# An antibody interface with GroES

How can an antibody hold a surface where hydrophobic side chains, exposed backbone and charges of both signs lie close together? This was the problem posed by a patch of strands and loops around the N-terminus of the co-chaperonin GroES from Rhodothermus marinus.

Target sequence: MAKVKIKPLSDRVVIKPEPPEEKTESGLYIPDTAKEKPQRGTVIAVGPGRVENGTKIEMSVKEGDKVLYGKYAGTEITIDGEEYLIMRETDILGIIEEEK

Starting antibody Fv: VH: QVQLVESGGGVVRPGRSLRLSCAASGFTFNKYSMNWVRQAPGKGLEWVAYINHNGSVKYYRDSVKGRFTISRDDSKNTLYLQMNSLRTEDTAVYYCARFSSRPGYFGAITSVFDVWGLGTTVTVSS VL: DIVMTQSPLSLSVTPGEPASISCRSSQSLLYDDGNNVLDWYLQKPGHSPQLLIYLASKRESGVPDRFSGSGSGTEYTLKISRVEAEDVGVYYCMQALEDPFTFGQGTKLEIK

In silico complex, binder last:
């Protein structure tokens, strides 16, 4: 009961979103243009990849990758107060590679 | 501040009833499943009951099944434990505890007790 | 019900020295996805419990890195690399694999 496992199908990926920064500097109004920024998250689970004409198309991301994705990508799931996203790999814009 | 505050404990005789309350603040209560955990004097922790985020699923330890009822009122941000037919072995400090999810290994998501109340004491004696 | 057995039930440690606490379950806590569903909690004197470790080895945010967990199947260990005065209290392992969730009997850590 305490555990849930999500096994993404095909080319889908489960993402744990990075919390957005919500505060404004000194309470100033934030213009709507800030709403279009890409989002960051961590890959939690990766599907097996899609099959096209009998050929398996390998996934480009793996569990643990830090990624950028579009703001409106994916379907949201809430589990015990925390939010997760399921999206297609093609909705992921890039893998964030951090320096040491 | 995420906070849980229990109330409703007291001293009662066996066979009587008490209702415990747990007031939640600082978080969106209806997104979390909730639990009661008790601790008898000088003893360890013992899980009592679980309720999911919308109240559709409830579980109880066998020793309280049929006597205790867990419930929630999301409009009041409050968790309840109705305790009927109390016995001396029900004497304990009762904690409410919030489940919160964490990513695990291999695509798993697990829930942990991340926030506990201060507890309320129930004494059942003749 | 899964029975959780801790050892030792009490230990007294000189500050700066390591400590090790064992937890054994009556059946495997290894889930079919490869996770060991075992959590560690600390109850400091006069306080409610707090989470230290989940899924045998994952450290909760804000928990010092001197705490580590390991183990698999039926045997698990919590280690404190250098015990500090603030580490005093009772340590509980708990299985969260299936209801009823069950705790070990506790290990009391004291400073010499």

All structures and outcomes here were predicted by computation, and remain plausible but unmeasured. Numbering runs sequentially along each chain, and antibody residues are marked heavy or light. Each design was built on, and compared with, the best so far, called the baseline.

## The heavy-chain loops and the target's N-terminus

The first substitution was heavy Ser111Arg, in CDR-H3. The serine had lain against target Ala2, sharing a backbone hydrogen bond with it, and had also bonded to target Asp80. Against the baseline, this design likely lost heavily on binding. No reliable bound arrangement emerged, suggesting that arginine was too large for this polar niche.

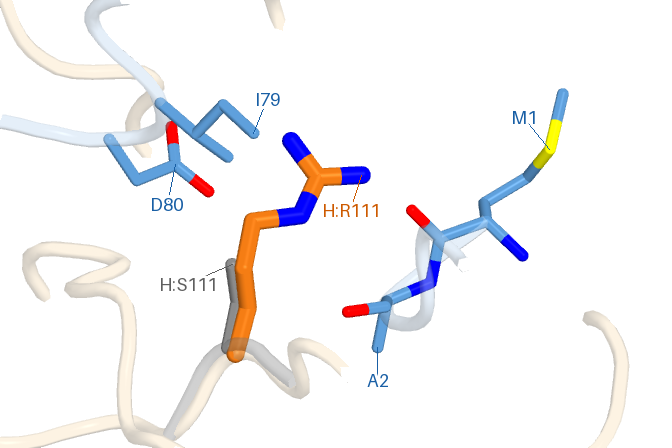
Heavy Ser111Arg is overlaid on the earlier pose near target Met1, Ala2, Ile79 and Asp80, with the old side chain gray, the new orange and the target blue. Here and below, any dashes link polar atoms that lie close in one sampled model; only those that persist from model to model count as bonds in the text.

The next design combined heavy Tyr50Trp and Phe106Arg. The CDR-H2 tyrosine had made no lasting contact, while the CDR-H3 phenylalanine had bonded through its backbone to target Glu63. If tested, the pair was expected to come out ahead, and it became the baseline. Tryptophan rested on target Met1, and arginine kept the backbone bond. New backbone hydrogen bonds joined heavy Gly107 to target Ile6 and light Leu97 to target Lys3, although light Asp33 lost its salt bridge to that lysine. Neither substitution could be credited alone.

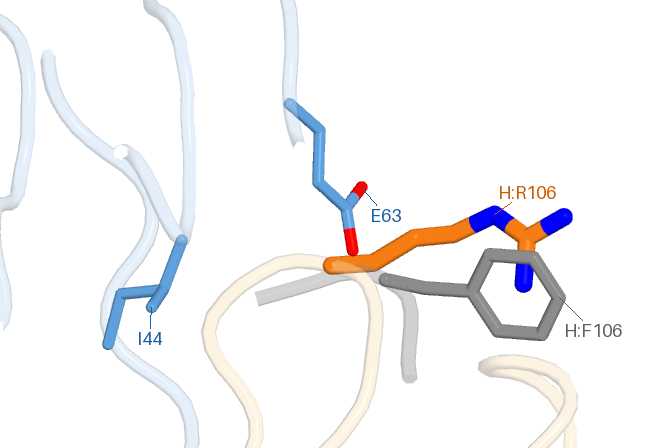
Heavy Phe106Arg is shown with target Ile44 and Glu63.

## CDR-H3 along the target's strands

Heavy Ser101Val and Ile109Phe came together. The serine had hydrogen-bonded to target Ile79, Asp80 and Tyr84; the isoleucine had nestled among target Val4, Ile6, Ile79 and Tyr84. Grafting both onto the baseline greatly loosened its predicted grip. The complex could not be modelled reliably, and the lost hydroxyl, the added bulk or both might have been responsible.

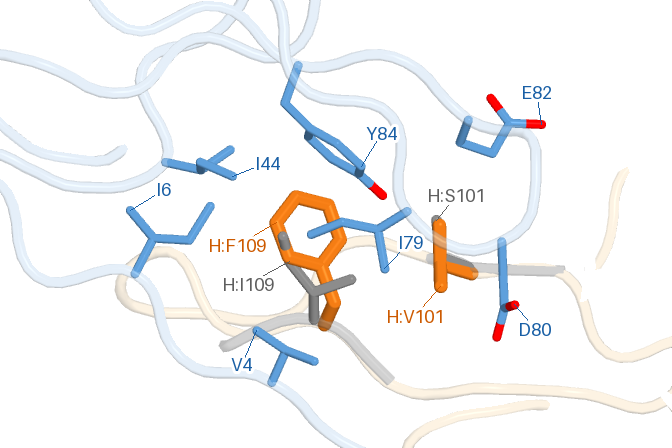
Heavy Ser101Val and Ile109Phe are overlaid on the earlier pose near target Val4, Ile6, Ile79, Asp80 and Tyr84.

Another design paired heavy Ile109Tyr, at the same hydrophobic cluster, with heavy Lys31His. The CDR-H1 lysine had touched target Thr78, bonded to the Gly81 backbone and formed a salt bridge with Glu83. The pair pushed predicted binding sharply downward. No convincing pose remained, perhaps because tyrosine crowded the cluster or histidine gave up the charge pairing.

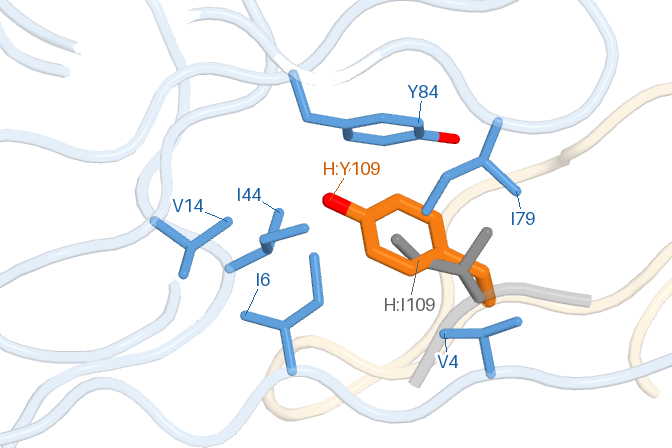
Heavy Ile109Tyr is overlaid on the earlier pose among target Val4, Ile6, Ile79 and Tyr84.

Heavy Gly107Trp replaced a glycine whose backbone had bonded to those of target Ile6 and Ile44. Relative to the baseline, computed binding deteriorated. Tryptophan lay across target Lys5, Ile6 and Lys7, but the Ile44 bond disappeared. The added surface apparently could not repay the disturbance to a close backbone fit.

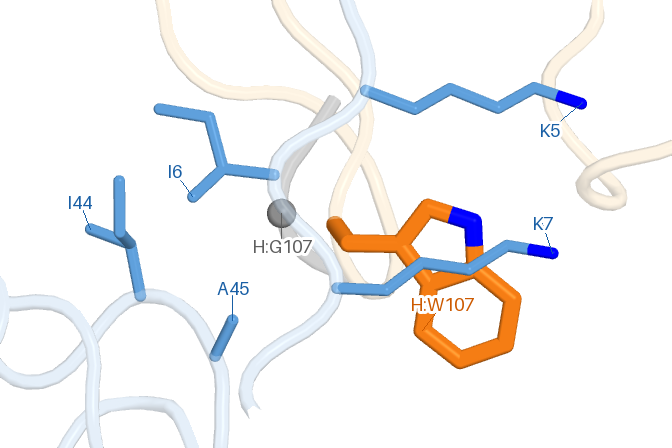
Heavy Gly107Trp is shown with target Lys5, Ile6, Lys7 and Ile44.

Heavy Ile109Phe was then made alone, again replacing the isoleucine among target Val4, Ile6, Ile79 and Tyr84. It likely lost to the baseline on binding, and its placement was uncertain. Since phenylalanine is also hydrophobic, shape seemed to matter: a rigid ring need not fit where a branched chain does.

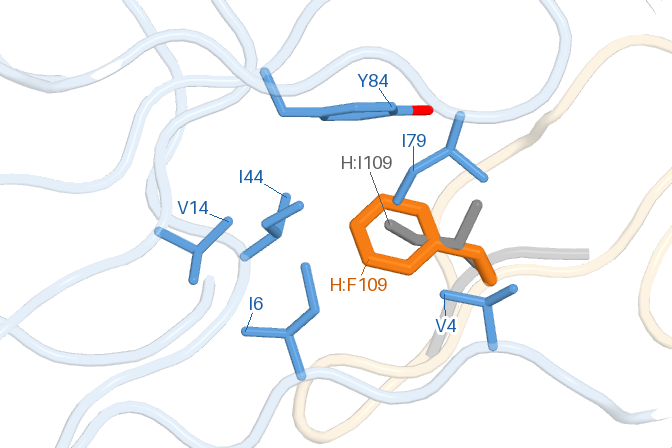
Heavy Ile109Phe is shown with target Val4, Ile6, Ile79 and Tyr84.

Heavy Arg106Tyr altered the residue whose backbone held target Glu63. In a test, it was expected to fall behind the baseline. Tyrosine kept that bond and added a backbone bond to target Lys5, while light Leu97 lost its bond to target Lys3. This exchange did not clearly explain the result.

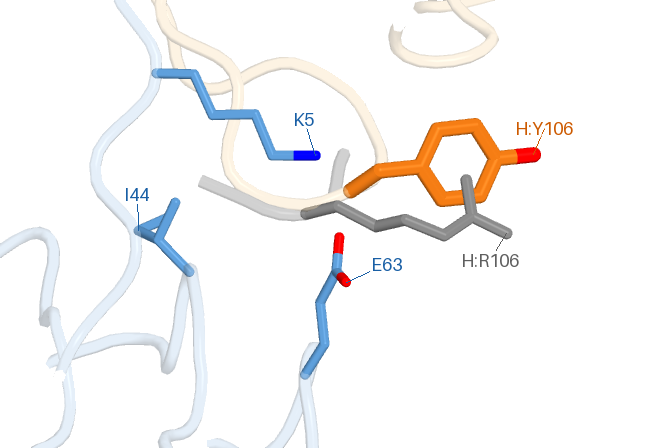
Heavy Arg106Tyr appears beside target Lys5, Ile44 and Glu63.

Heavy Arg102Lys replaced an arginine that had only brushed target Glu82 and Tyr84. Introducing it weakened the modelled grip. Lysine grazed Tyr84 alone, and light Asp32 gained a salt bridge with target Lys5. Positive charge was apparently not all that arginine supplied, though these faint contacts left the cause open.

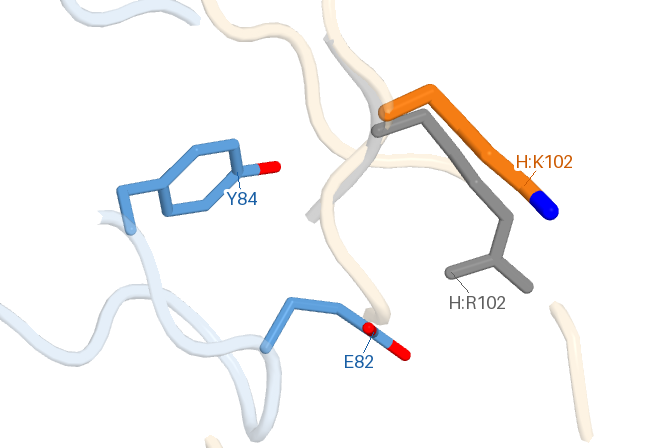
Heavy Arg102Lys appears beside target Glu82 and Tyr84.

## CDR-L1 and the target's lysines

Light Tyr31Asp removed a ring that had rested on target Lys3. It pushed predicted binding strongly upward and was carried into the baseline. Aspartate itself made no persistent contact, but salt bridges formed between light Asp33 and target Lys5, and between heavy Arg102 and target Glu82. Meanwhile, heavy Ser111 lost its backbone bond to target Ala2, and heavy Arg106 approached the like charge of target Lys5. Extra negative charge near the two lysines plausibly helped, since electrostatic attraction does not require touching.

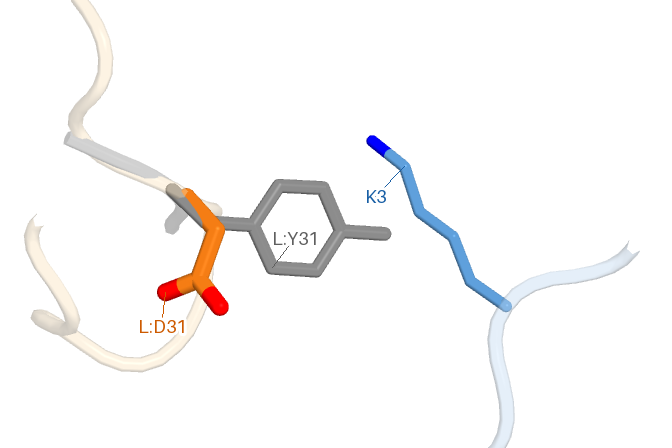
Light Tyr31Asp is shown with target Lys3.

## Around target Asp80 and Met1

Heavy Ser101Val, now on its own, replaced the serine bonded to target Ile79, Asp80 and Tyr84. Predicted binding deteriorated greatly relative to the baseline, with no dependable pose. Valine lacks a hydroxyl and branches close to the backbone, so it probably both broke and crowded this polar network.

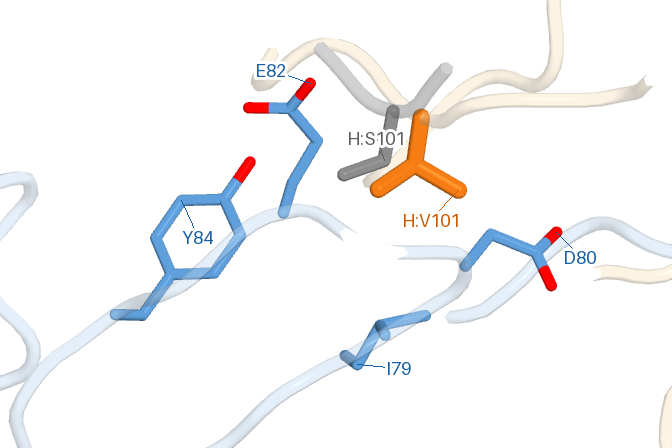
Heavy Ser101Val is shown with target Ile79, Asp80, Glu82 and Tyr84.

Heavy Tyr59Ala trimmed a CDR-H2 ring that had leaned on target Met1. It likely tied with the baseline on binding and was not kept. Alanine scarcely reached the methionine, suggesting that the ring's contact had been dispensable.

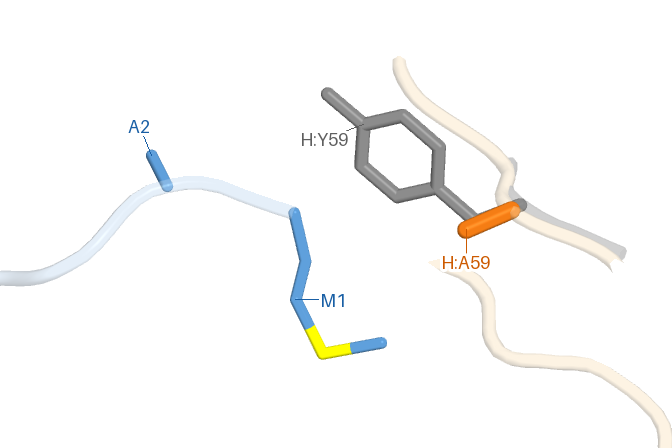
Heavy Tyr59Ala appears beside target Met1 and Ala2.

Light Asp99Asn neutralized a CDR-L3 residue that had touched target Met1 and bonded to its backbone. If tested, it was expected to finish about level, so the baseline stood. Asparagine made only glancing contact with Met1. A hydrogen bond at a chain end may be worth little when water can replace it.

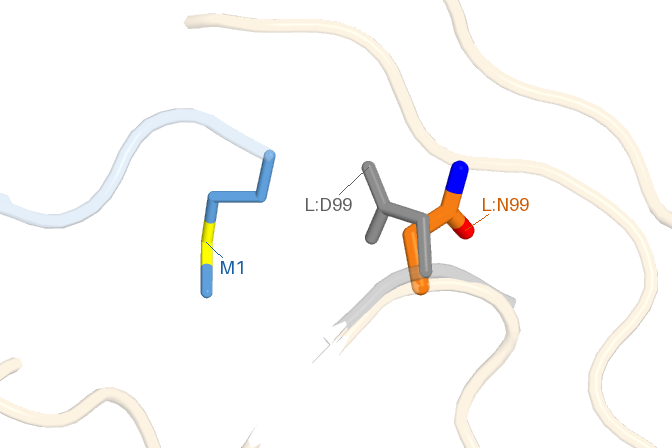
Light Asp99Asn appears beside target Met1.

## The heavy chain's nonpolar and polar contacts

Heavy Ile109Gly removed the side chain seated among target Val4, Ile6, Ile79 and Tyr84. Grafted onto the baseline, it severely loosened the predicted grip, and no trustworthy pose emerged. Glycine presumably left the cluster unfilled and the loop more flexible. Together with the phenylalanine design, this implied a narrow tolerance for size and shape.

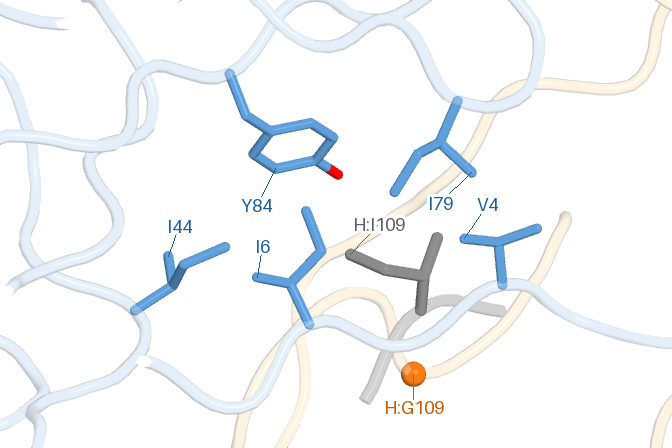
Heavy Ile109Gly is shown with target Val4, Ile6, Ile44, Ile79 and Tyr84.

Heavy Trp50Tyr was combined with heavy Ser100Gly. Tryptophan had contacted target Met1, and serine had hydrogen-bonded to target Glu82. Together the substitutions drove computed binding far downward. Tyrosine still met Met1, but glycine only grazed target Asp80, and neighbouring heavy Ser101 lost its backbone bond to that aspartate. A slacker CDR-H3 was one possible cause, although the two effects were not separated.

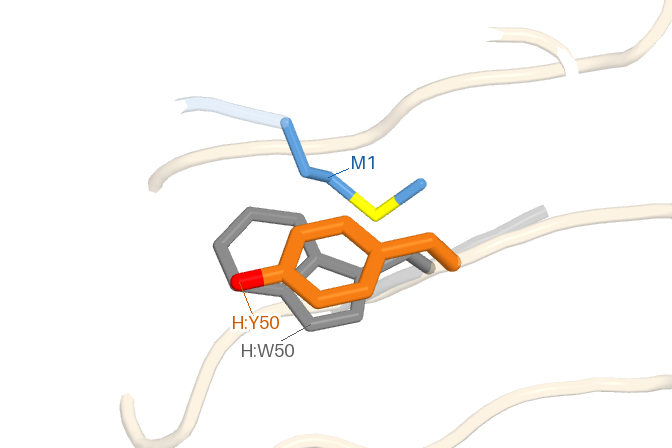
Heavy Trp50Tyr is shown with target Met1.

Heavy Ala108Val enlarged a residue that had hardly reached target Val4 and Lys5. Predicted binding improved, and this design became the baseline. Valine pressed against target Lys3 and Lys5, probably using the hydrocarbon stems of their side chains. Heavy Ile109 reached target Ile44, heavy Phe99 met target Ala2, and heavy Ser111 regained its backbone bond there, although heavy Arg102 lost its salt bridge.

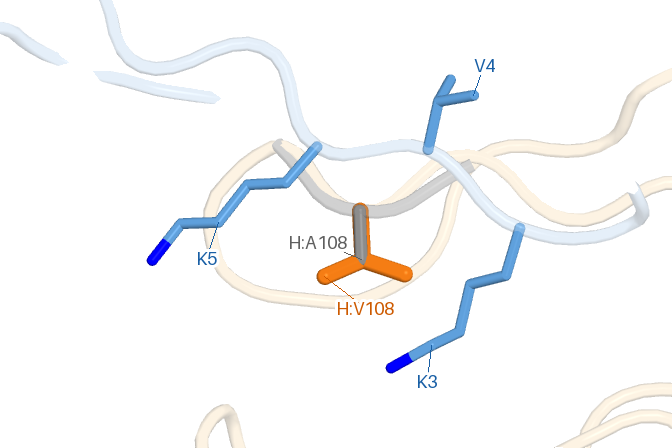
Heavy Ala108Val appears beside target Lys3, Val4 and Lys5.

Heavy Val108Glu put an acid where valine had touched those two lysines. Against the baseline, it likely lost on binding. Glutamate contacted only target Lys5, without a salt bridge, and heavy Ile109 slipped off target Ile44. This position seemed to reward nonpolar packing more than opposite charge.

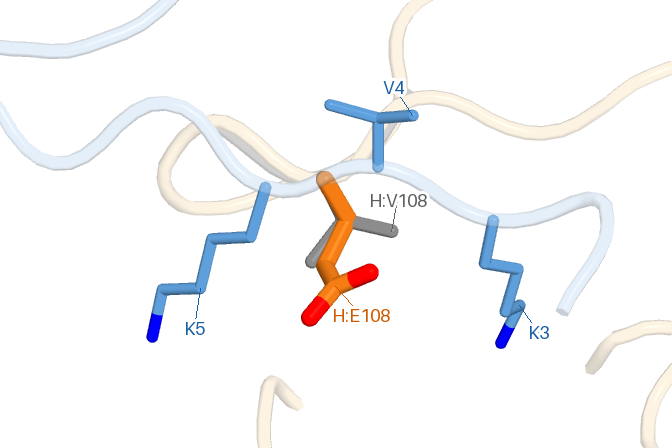
Heavy Val108Glu appears beside target Lys3, Val4 and Lys5.

Heavy Ser33Thr came with heavy Arg102Asn. The CDR-H1 serine had held target Asp80 through both backbone and side chain, while the arginine had skimmed target Glu82 and Tyr84. In a test, the pair was expected to trail the baseline by a wide margin. Its binding geometry was unresolved. Threonine's methyl might have crowded Asp80, but replacing the arginine had already appeared costly, so blame could not be assigned.

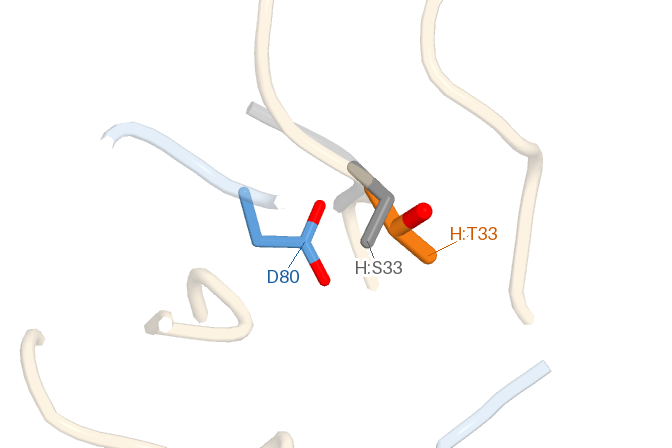
Heavy Ser33Thr is overlaid on the earlier pose near target Asp80.

## The whole interface

The best design carried heavy Tyr50Trp, Phe106Arg and Ala108Val with light Tyr31Asp. It was predicted to bind far better than the start, through a confidently modelled interface in which light Asp31 now formed a salt bridge with target Lys3.

Final sequence: VH: QVQLVESGGGVVRPGRSLRLSCAASGFTFNKYSMNWVRQAPGKGLEWVAWINHNGSVKYYRDSVKGRFTISRDDSKNTLYLQMNSLRTEDTAVYYCARFSSRPGYRGVITSVFDVWGLGTTVTVSS VL: DIVMTQSPLSLSVTPGEPASISCRSSQSLLDDDGNNVLDWYLQKPGHSPQLLIYLASKRESGVPDRFSGSGSGTEYTLKISRVEAEDVGVYYCMQALEDPFTFGQGTKLEIK

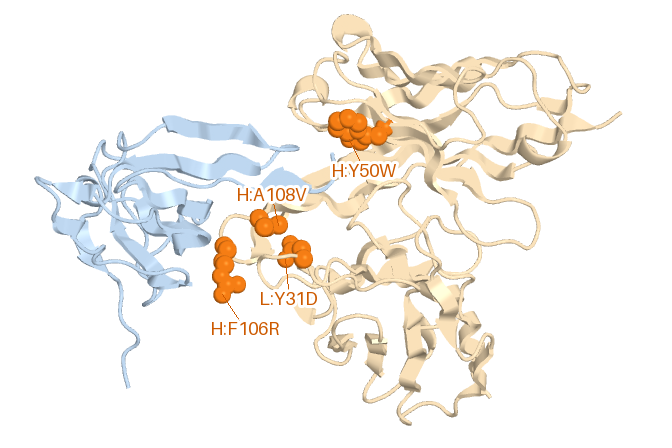
The final complex shows the target in pale blue, the antibody in pale orange and the substituted side chains as orange spheres.

The predictions favored a CDR-H3 that paired its backbone with the target's N-terminal segment through heavy Gly107, Ile109 and Ser111. They preferred branched aliphatic side chains at two positions: isoleucine at heavy 109 for the hydrophobic cluster, and valine at heavy 108 against the lysines. Around target Asp80, they favored small hydroxyl side chains at heavy 101 and 111, and less certainly at heavy 33 and 100. Negative charge suited light 31, arginine was preferred at heavy 102 and 106, and heavy Trp50 was supported only in combination. Heavy 59 and light 99 tolerated change.

The changes to avoid, on these predictions, were rings or glycine at heavy 109, bulk at heavy 107 or 111, valine at heavy 101, and an acid at heavy 108, however inviting the nearby lysines looked.